The surface that this minibinder covers on its target, a DUF2384 domain-containing protein from Alphaproteobacteria, is largely helical. It joins a stretch near the N-terminus, a central helix and the C-terminal end of the chain. All structures here are predicted, and every outcome reflects a computed assessment of the interface, not a measurement.

Target sequence: MITEQDEGFLNSPGAIRLRAGLNLAKRWSLGTAQVSAVLALTEDQSQRLGDTDVLADTLRPDQIERLDLLLSIHASLKTLFTEDERVYGWMRKPNGAFGGISAIKLCLRDGKEGIETVHSYLAAMVAG

Starting binder, 73 residues: MSKKEEIEEFFEKYIMFVVKALAGEVPNISQIKRLIKMAKEILKDDFDDEAEKKQLKKMLKFLEEKLEEEEEN

Backbone model:
Amino acid sequence: MITEQDEGFLNSPGAIRLRAGLNLAKRWSLGTAQVSAVLALTEDQSQRLGDTDVLADTLRPDQIERLDLLLSIHASLKTLFTEDERVYGWMRKPNGAFGGISAIKLCLRDGKEGIETVHSYLAAMVAG
Amino acid sequence: MSKKEEIEEFFEKYIMFVVKALAGEVPNISQIKRLIKMAKEILKDDFDDEAEKKQLKKMLKFLEEKLEEEEEN
């Protein structure tokens, strides 16, 4: 179980995590509508994508969980692959494990459940 | 601190290192060295969970490669 000391490590400003997530989405070639869909942003939140400090303060727990799962997916890919092209390309490639669609498309289609599926798949690869 | 707590602390710090780099922060060589030291200390002990051990070894390899890359610049 994580102690209170370990929780201090996870208290980075929400803006840093959101900035990382938005940079990640850009590397995945997601447009504004797709970013909003994958993070389940409201219309008001989507209009604030240009101001990460303000936007980060508005995120609800489910949205934060989606963001953290996407960041964990990226961390797994960085652990598995040396080259950035493989790291970011993996999410874009059609994948038989996901019925022939890409991991990005699965996340967009299935929301949080899709993100969890991709996360679990990559966790198994890192552990294998 | 228990072995499980050490592993969880390492994973959290590892993820934060990757997240900060993605956010545009410049890699910190001292942080990389500290993470490598943590991983090596955890790996000295016996593991109940082989999957965790394999995961830690891959993370250690990533950190060692990153350190080598940063020290060449």

On binder helix 1, Tyr14 hydrogen-bonds to target Thr79, Val18 rests on Ala75, Val19 lies against Arg17 and Leu71, and Ala23 meets Ala20. Binder Leu22 sits among target Ala20, Leu24 and His74, with a backbone hydrogen bond to Asn23. On binder helix 3, Lys54 contacts target Ala127, Gln55 contacts Val126 and Phe62 leans on Lys78, while binder Lys58 lies along target Val126 and hydrogen-bonds to its backbone. This design is the first incumbent, the best design so far, from which each candidate is made and against which it is judged.

The first candidate changes Lys13 to Phe and Lys58 to His, and is a far poorer predicted binder. No reliable binding mode emerges. Binder Lys13 has no lasting target contact, so suspicion falls on position 58, where histidine may be too short to reach the backbone of target Val126, although the two effects cannot be separated.

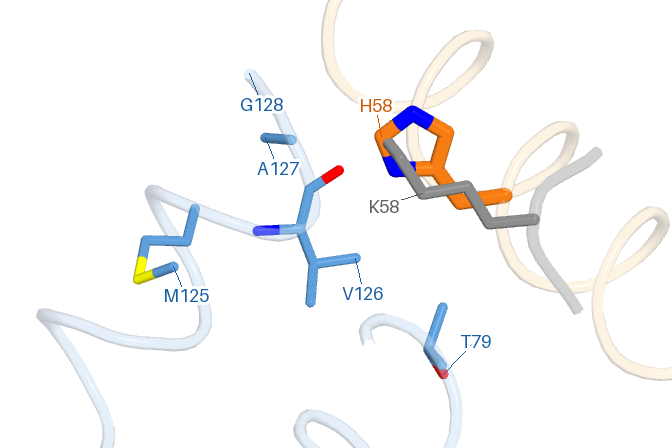
Lys58 to His, with the old side chain in gray, the new one in orange, and target residues including Met125, Val126 and Gly128 in blue. Only one of the repeated predictions is pictured each time, with dashes for its possible hydrogen bonds; the text goes by what most predictions agree on, which may be fewer bonds.

With Lys13 to Glu and Lys58 to Val, predicted binding is much weaker. Again the binder cannot be placed with confidence. Valine has no side-chain donor to replace the lysine's hydrogen bond to target Val126, a plausible cause, though position 13 changes here too.

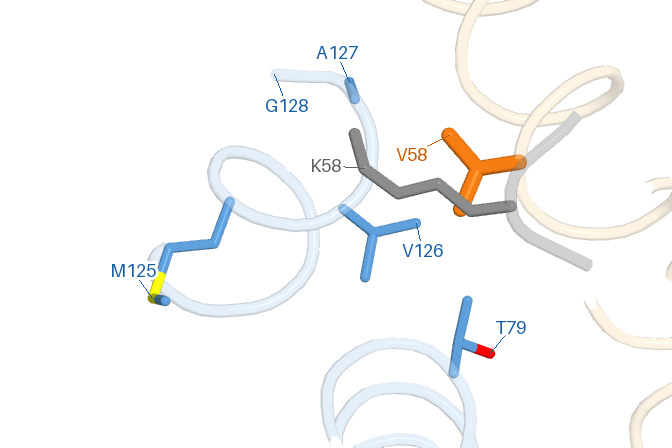
Lys58 to Val beside target Met125, Val126, Ala127 and Gly128.

Mutating Tyr14 to Val and Lys54 to Arg sends computed binding sharply down and leaves the pose uncertain. Arginine preserves the charge of the lysine beside target Ala127, whereas valine gives up both the ring and the hydroxyl that reaches target Thr79. The tyrosine is thus the likelier loss.

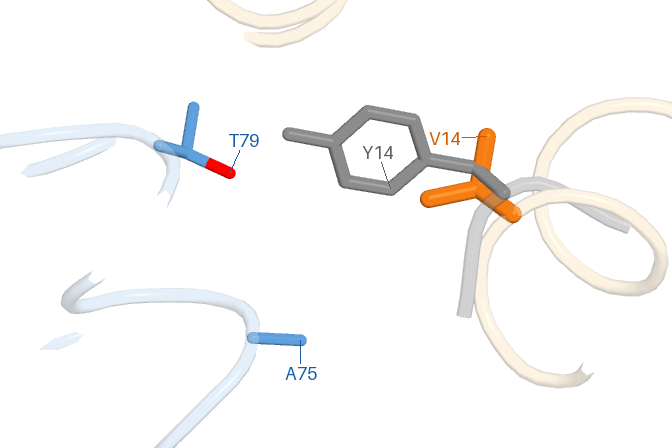
Tyr14 to Val near target Ala75 and Thr79, with the candidate laid onto the incumbent's pose.

The candidate carrying Leu22 to Met and Ala51 to Gly ranks higher. Methionine keeps the leucine's contacts with target Ala20, Leu24 and His74 and the backbone hydrogen bond to Asn23, and now also packs against Asn23. Its longer, unbranched chain may follow this recess more closely. Binder position 51 only grazes target Ala127 before and after, but a contribution from glycine is not excluded. Both mutations pass into the new incumbent.

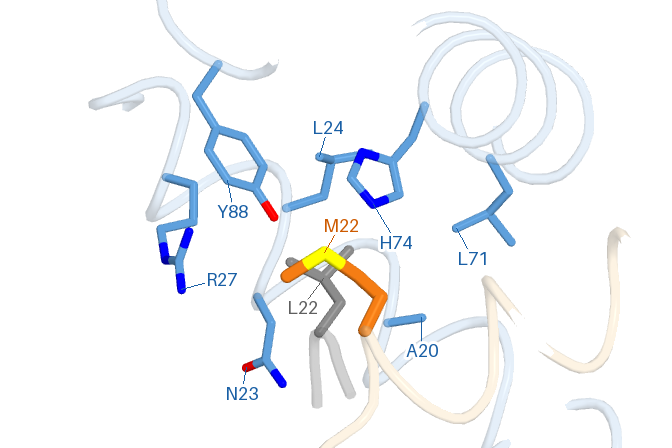
Leu22 to Met among target Ala20, Asn23, Leu24, His74 and Tyr88.

Val19 to Ile with Lys58 to Glu gives a far poorer predicted binder. In the incumbent, Lys58 hydrogen-bonds to the backbone of target Val126 and Gly128, and a carboxylate cannot donate such bonds. The binder adopts a different pose, in which its Glu58 forms a salt bridge with target Arg19 but lies near the like charge of target Asp51. Binder position 19 keeps target Leu71 and exchanges Arg17 for Ala75.

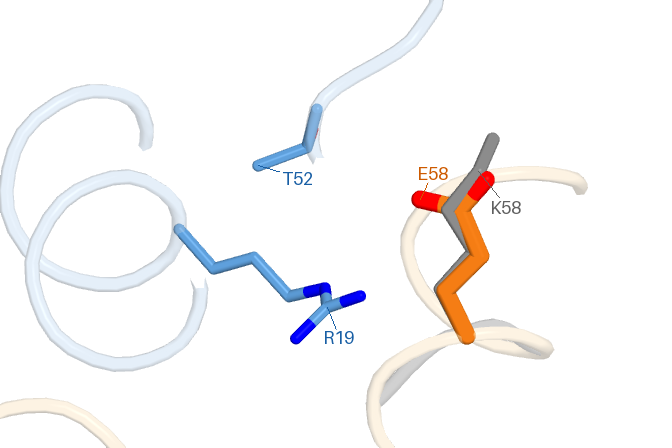
Lys58 to Glu near target Arg19 and Thr52, with the old binder laid onto the new pose.

Computed binding goes down when Lys20 to Tyr is combined with Lys54 to Gln. The tyrosine lies against target Phe9 and Ile16, where lysine only brushes Ile16, and binder Glu25 gains a salt bridge with target Arg19. On helix 3, however, position 54 loses its faint contact with target Gly128, and Lys58 loses its hydrogen bond to that residue. The gains may not repay a looser hold on the target's C-terminus.

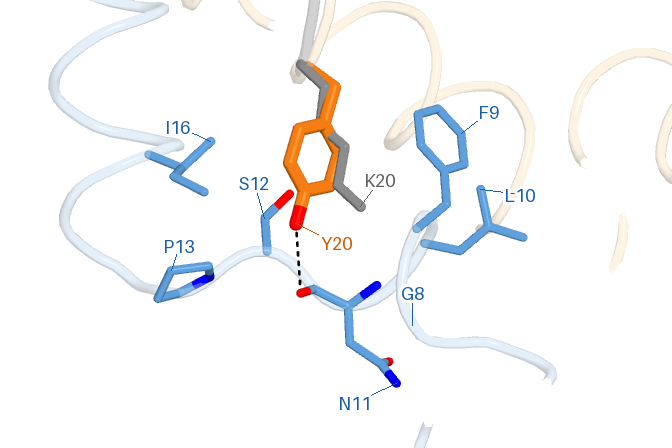
Lys20 to Tyr beside target Phe9, Pro13 and Ile16.

Changing Glu25 to Leu and Phe62 to Leu makes predicted binding weaker. Leu25, in a binder loop, settles against target Ile16, which the glutamate hardly reaches, and binder Leu62 still meets target Lys78. The bond from binder Lys58 to target Gly128 again disappears. That loss, or the removal of a broad ring from the aliphatic stem of target Lys78, could account for the decline.

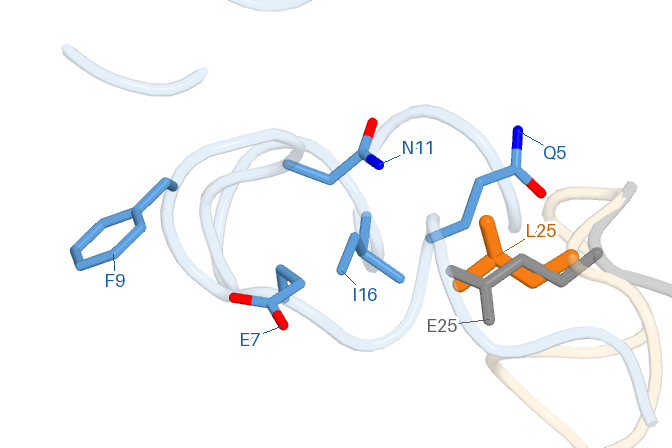
Glu25 to Leu near target Phe9, Asn11 and Ile16.

The pair Val19 to Leu and Lys54 to Leu ranks far lower. Leu19 still contacts target Arg17 and Leu71, but Leu54 has no steady partner and the pose shifts. Binder Met16 and Lys20 move onto target Ile16, and binder Ala23 gains a backbone hydrogen bond to target Asn23. Meanwhile binder Tyr14 loses target Thr79, Val18 leaves Ala75, and Met22 stops packing against Asn23. The larger side chain at position 19 may push helix 1 out of its seat.

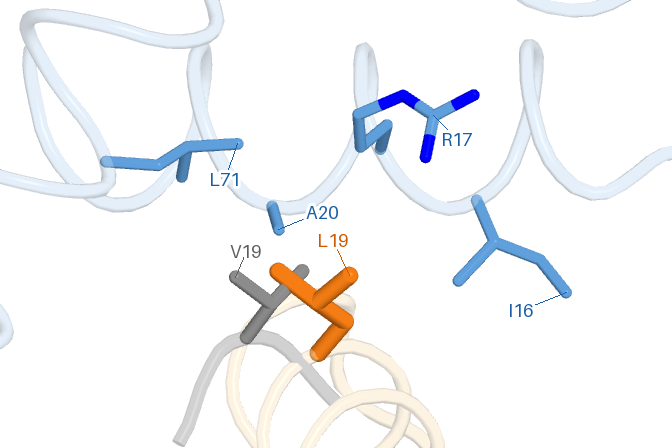
Val19 to Leu among target Ile16, Arg17, Ala20 and Leu71.

Predicted binding is much weaker with Tyr14 to Phe and Met22 to Lys, and no dependable pose is found. Phenylalanine lacks the hydroxyl that bonds to target Thr79, while lysine would bring a charge into the largely nonpolar recess at target Ala20 and Leu24. Either mutation could be responsible.

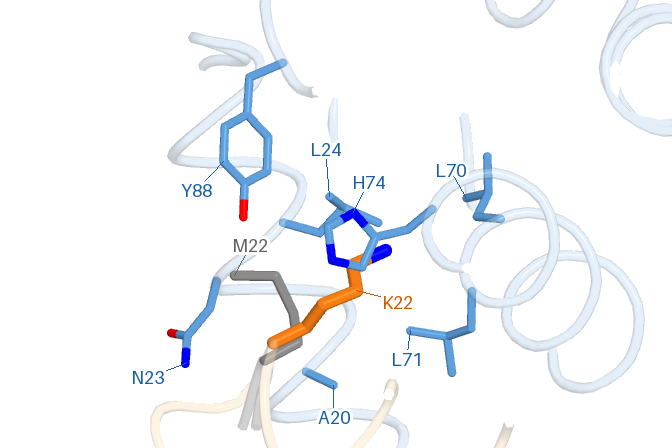
Met22 to Lys near target Ala20, Leu24 and His74, with the candidate laid onto the incumbent's pose.

Val18 to Ile together with Lys58 to Gln yields a poorer predicted binder. Isoleucine keeps target Ala75 and extends to Lys78. Glutamine remains against target Val126 but makes neither of the lysine's hydrogen bonds to the backbone of Val126 and Gly128, which suggests that a shorter, neutral donor is an inadequate substitute.

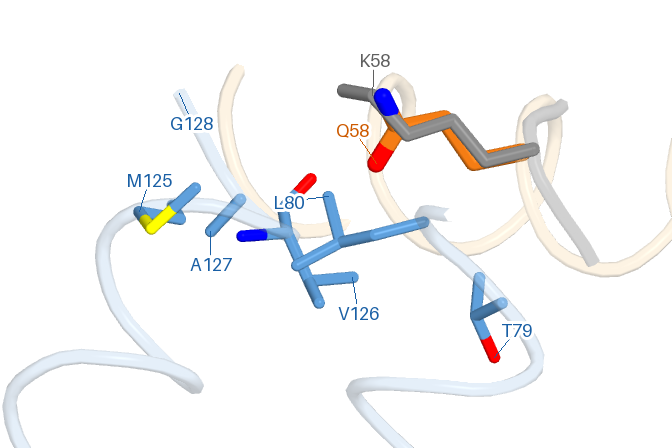
Lys58 to Gln beside target Met125, Val126 and Gly128.

With Ile15 to Val and Glu25 to Pro, computed binding goes down steeply. Val15 closes on target Ala75, and Pro25 gives up the glutamate's slight contact with target Ile16. Elsewhere, binder Val18 gains target Lys78, Val19 loses Arg17, and Lys58 trades its backbone partner Gly128 for Met125. Proline may strain the binder loop and disturb the helices, but its effect is not isolated.

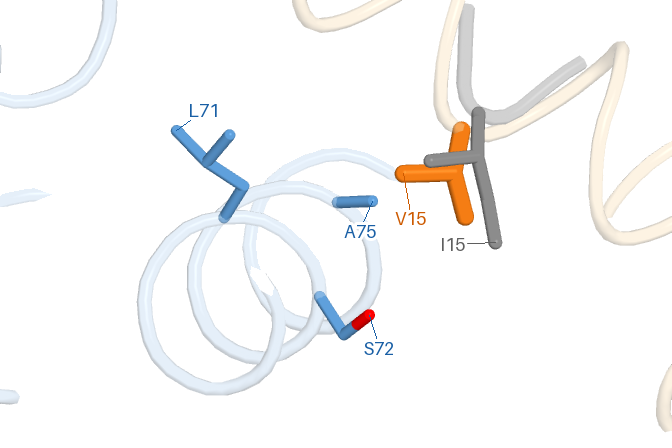
Ile15 to Val facing target Leu71, Ser72 and Ala75.

Ile15 to Phe with Glu65 to Arg makes a better predicted binder. Where isoleucine only skims target Ser72 and Ala75, the ring lies against Leu71 and Ser72, apparently filling spare room along the central helix. Arg65 lightly touches target Lys78 and Phe81 as well as Thr82, the glutamate's only neighbour, and binder Lys54 now packs against target Gly128. The ring is the more evident explanation, though the credit cannot be divided. The incumbent takes on both mutations.

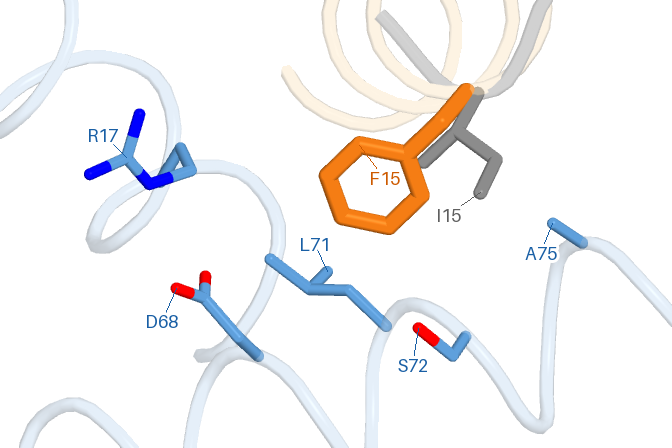
Ile15 to Phe near target Asp68, Leu71, Ser72 and Ala75.

A candidate with Glu12 to Tyr and Glu25 to Ile ranks about level with the incumbent and is not retained. Binder position 12 makes no steady target contact in either form. Ile25 meets target Ile16 more fully than glutamate does, yet, as with leucine, the added nonpolar contact comes with no overall gain.

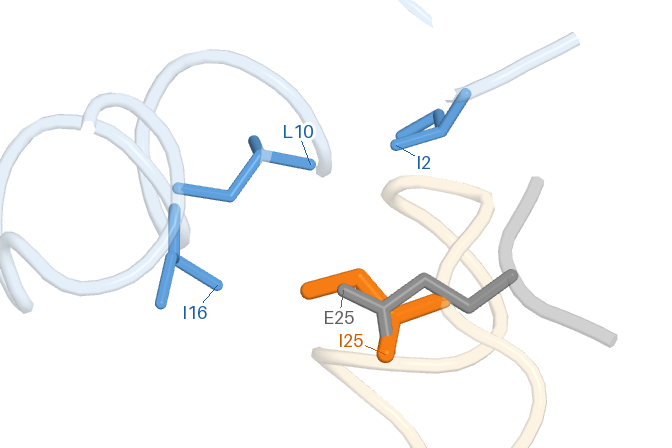
Glu25 to Ile near target Ile2, Leu10 and Ile16.

Pairing Glu12 to Tyr with Lys66 to Glu leaves predicted binding essentially unchanged, and the incumbent stands. Neither binder position engages the target before or after, which probably explains why even a charge reversal is tolerated.

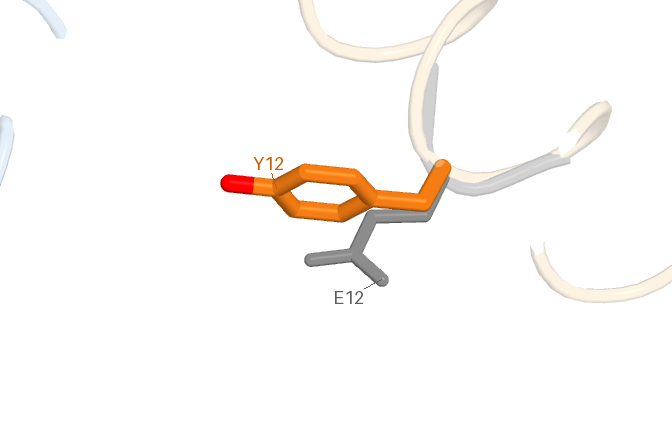
Glu12 to Tyr, with no target residue close enough to be drawn.

Computed binding holds about steady with Val18 to Thr and Glu72 to Ala, and neither is carried forward. Threonine has nearly the shape of valine and rests on target Ala75 as before, so size may matter more here than strict hydrophobicity. Binder position 72 stays clear of the interface.

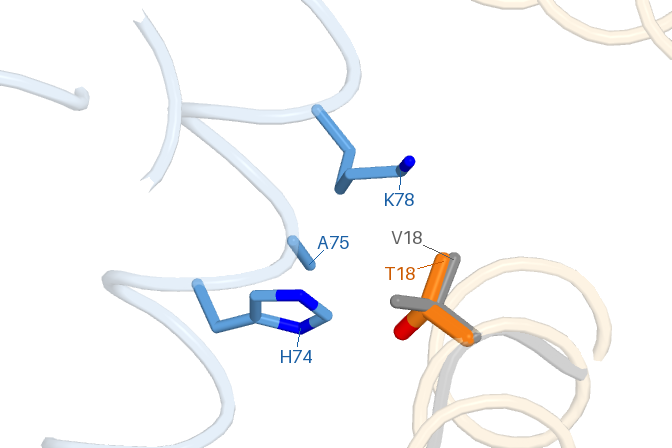
Val18 to Thr facing target His74, Ala75 and Lys78.

Met22 to Arg and Ala23 to Arg together produce a far poorer predicted binder. In the incumbent, Met22 is surrounded by target Ala20, Asn23, Leu24, His74 and Tyr88, and binder Ala23 sits against target Arg19 and Ala20. Two long cations probably cannot fit there. The binder takes another pose, with its Arg22 forming a salt bridge to target Glu7 and contacting Leu10, and its Arg23 hydrogen-bonding to target Ser72 and Ser76.

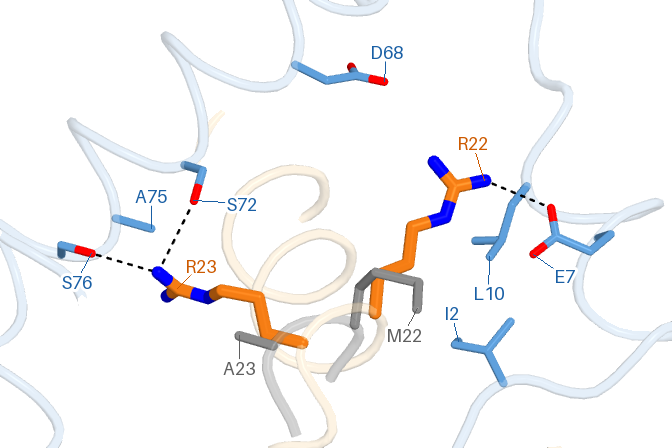
Met22 to Arg and Ala23 to Arg near target Glu7, Leu10, Ser72 and Ser76, with the old binder laid onto the new pose.

The combination of Phe15 to Met and Val19 to Ile ranks about the same, so the incumbent remains. Met15 keeps target Ser72 and exchanges Leu71 for Ala75, while Ile19 preserves the valine's contacts with target Arg17 and Leu71. This tolerance of isoleucine points to Lys58 to Glu as the likelier cause of the earlier fall, when those two mutations came together.

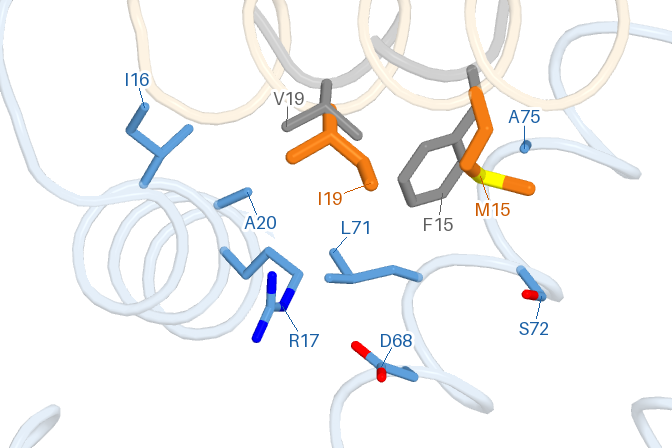
Phe15 to Met and Val19 to Ile beside target Arg17, Leu71, Ser72 and Ala75.

Predicted binding is weaker for Ala23 to Leu with Lys54 to Leu. Leu23 adds target Ile16 to the alanine's contacts with Arg19 and Ala20, and Leu54 keeps target Ala127 and Gly128. The contacts do not explain the decline; crowding at position 23 and the loss of a positive charge near the target's C-terminus are both possible.

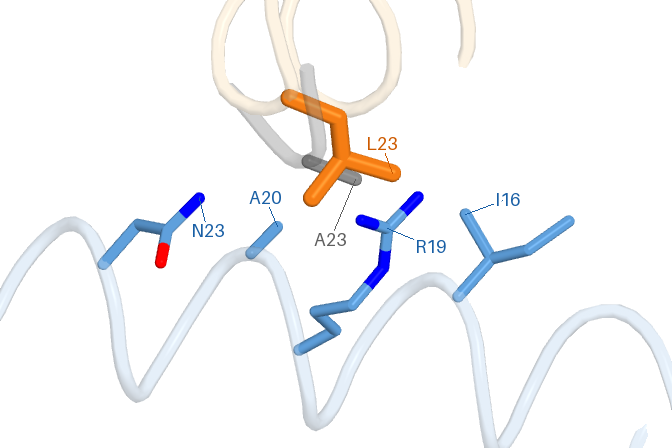
Ala23 to Leu near target Ile16, Arg19, Ala20 and Asn23.

Mutating Val18 to Ala and Ala23 to Val gives a candidate that ranks lower. Position 18 still touches target Ala75, position 23 still touches target Arg19 and Ala20, and binder Phe15 gains target Arg17. With the partners retained, the cause is unclear, although alanine may underfill one site while valine crowds the other.

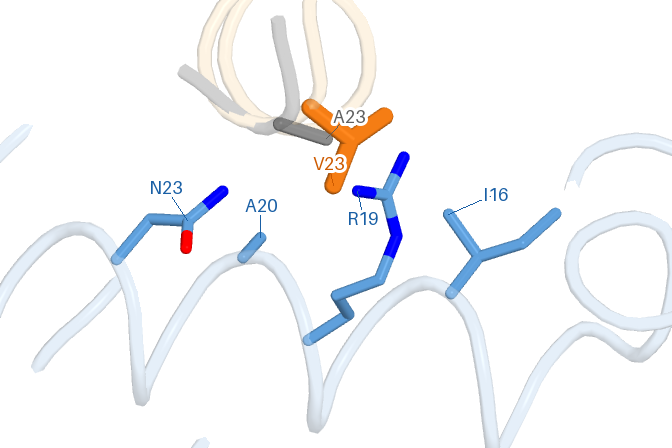
Ala23 to Val near target Ile16, Arg19, Ala20 and Asn23.

The best design overall is the incumbent carrying Ile15 to Phe, Leu22 to Met, Ala51 to Gly and Glu65 to Arg. It is a far better predicted binder than the starting design, and its interface is modelled with confidence.

Final sequence: MSKKEEIEEFFEKYFMFVVKAMAGEVPNISQIKRLIKMAKEILKDDFDDEGEKKQLKKMLKFLERKLEEEEEN

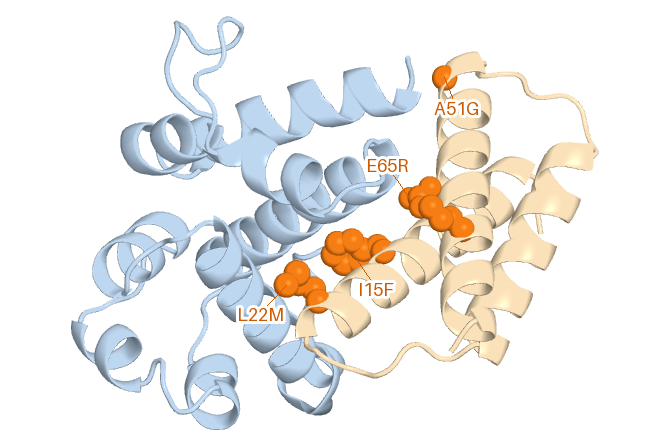
The whole final complex, with the target in pale blue, the binder in pale orange, and side chains that differ from the start as orange spheres.

Against this target, the predictions favor a closely fitted, mostly nonpolar face on binder helix 1. They favor methionine at position 22, in the recess formed by target Ala20, Asn23, Leu24, His74 and Tyr88, and phenylalanine or methionine at position 15, over target Ser72. The neighbouring sites appear to need compact side chains: valine or threonine at 18, valine or isoleucine at 19, and alanine at 23. Hydrogen bonds accompany this packing, from binder Tyr14 to target Thr79 and from binder Lys58 to the backbone of target Val126 and Gly128, with binder Lys54, Gln55 and Phe62 completing the contact along helix 3.

Because the mutations come in pairs, each preference is an inference. Still, every candidate that replaces binder Tyr14, Lys54 or Lys58 ranks lower, and the predictions also disfavor positive charge at position 22, added bulk at 23, leucine at 19 and proline at 25. Extra nonpolar contact with target Ile16 never accompanies stronger predicted binding, so the computed advantage seems to lie in filling the space between the target's helices while keeping hold of its C-terminus.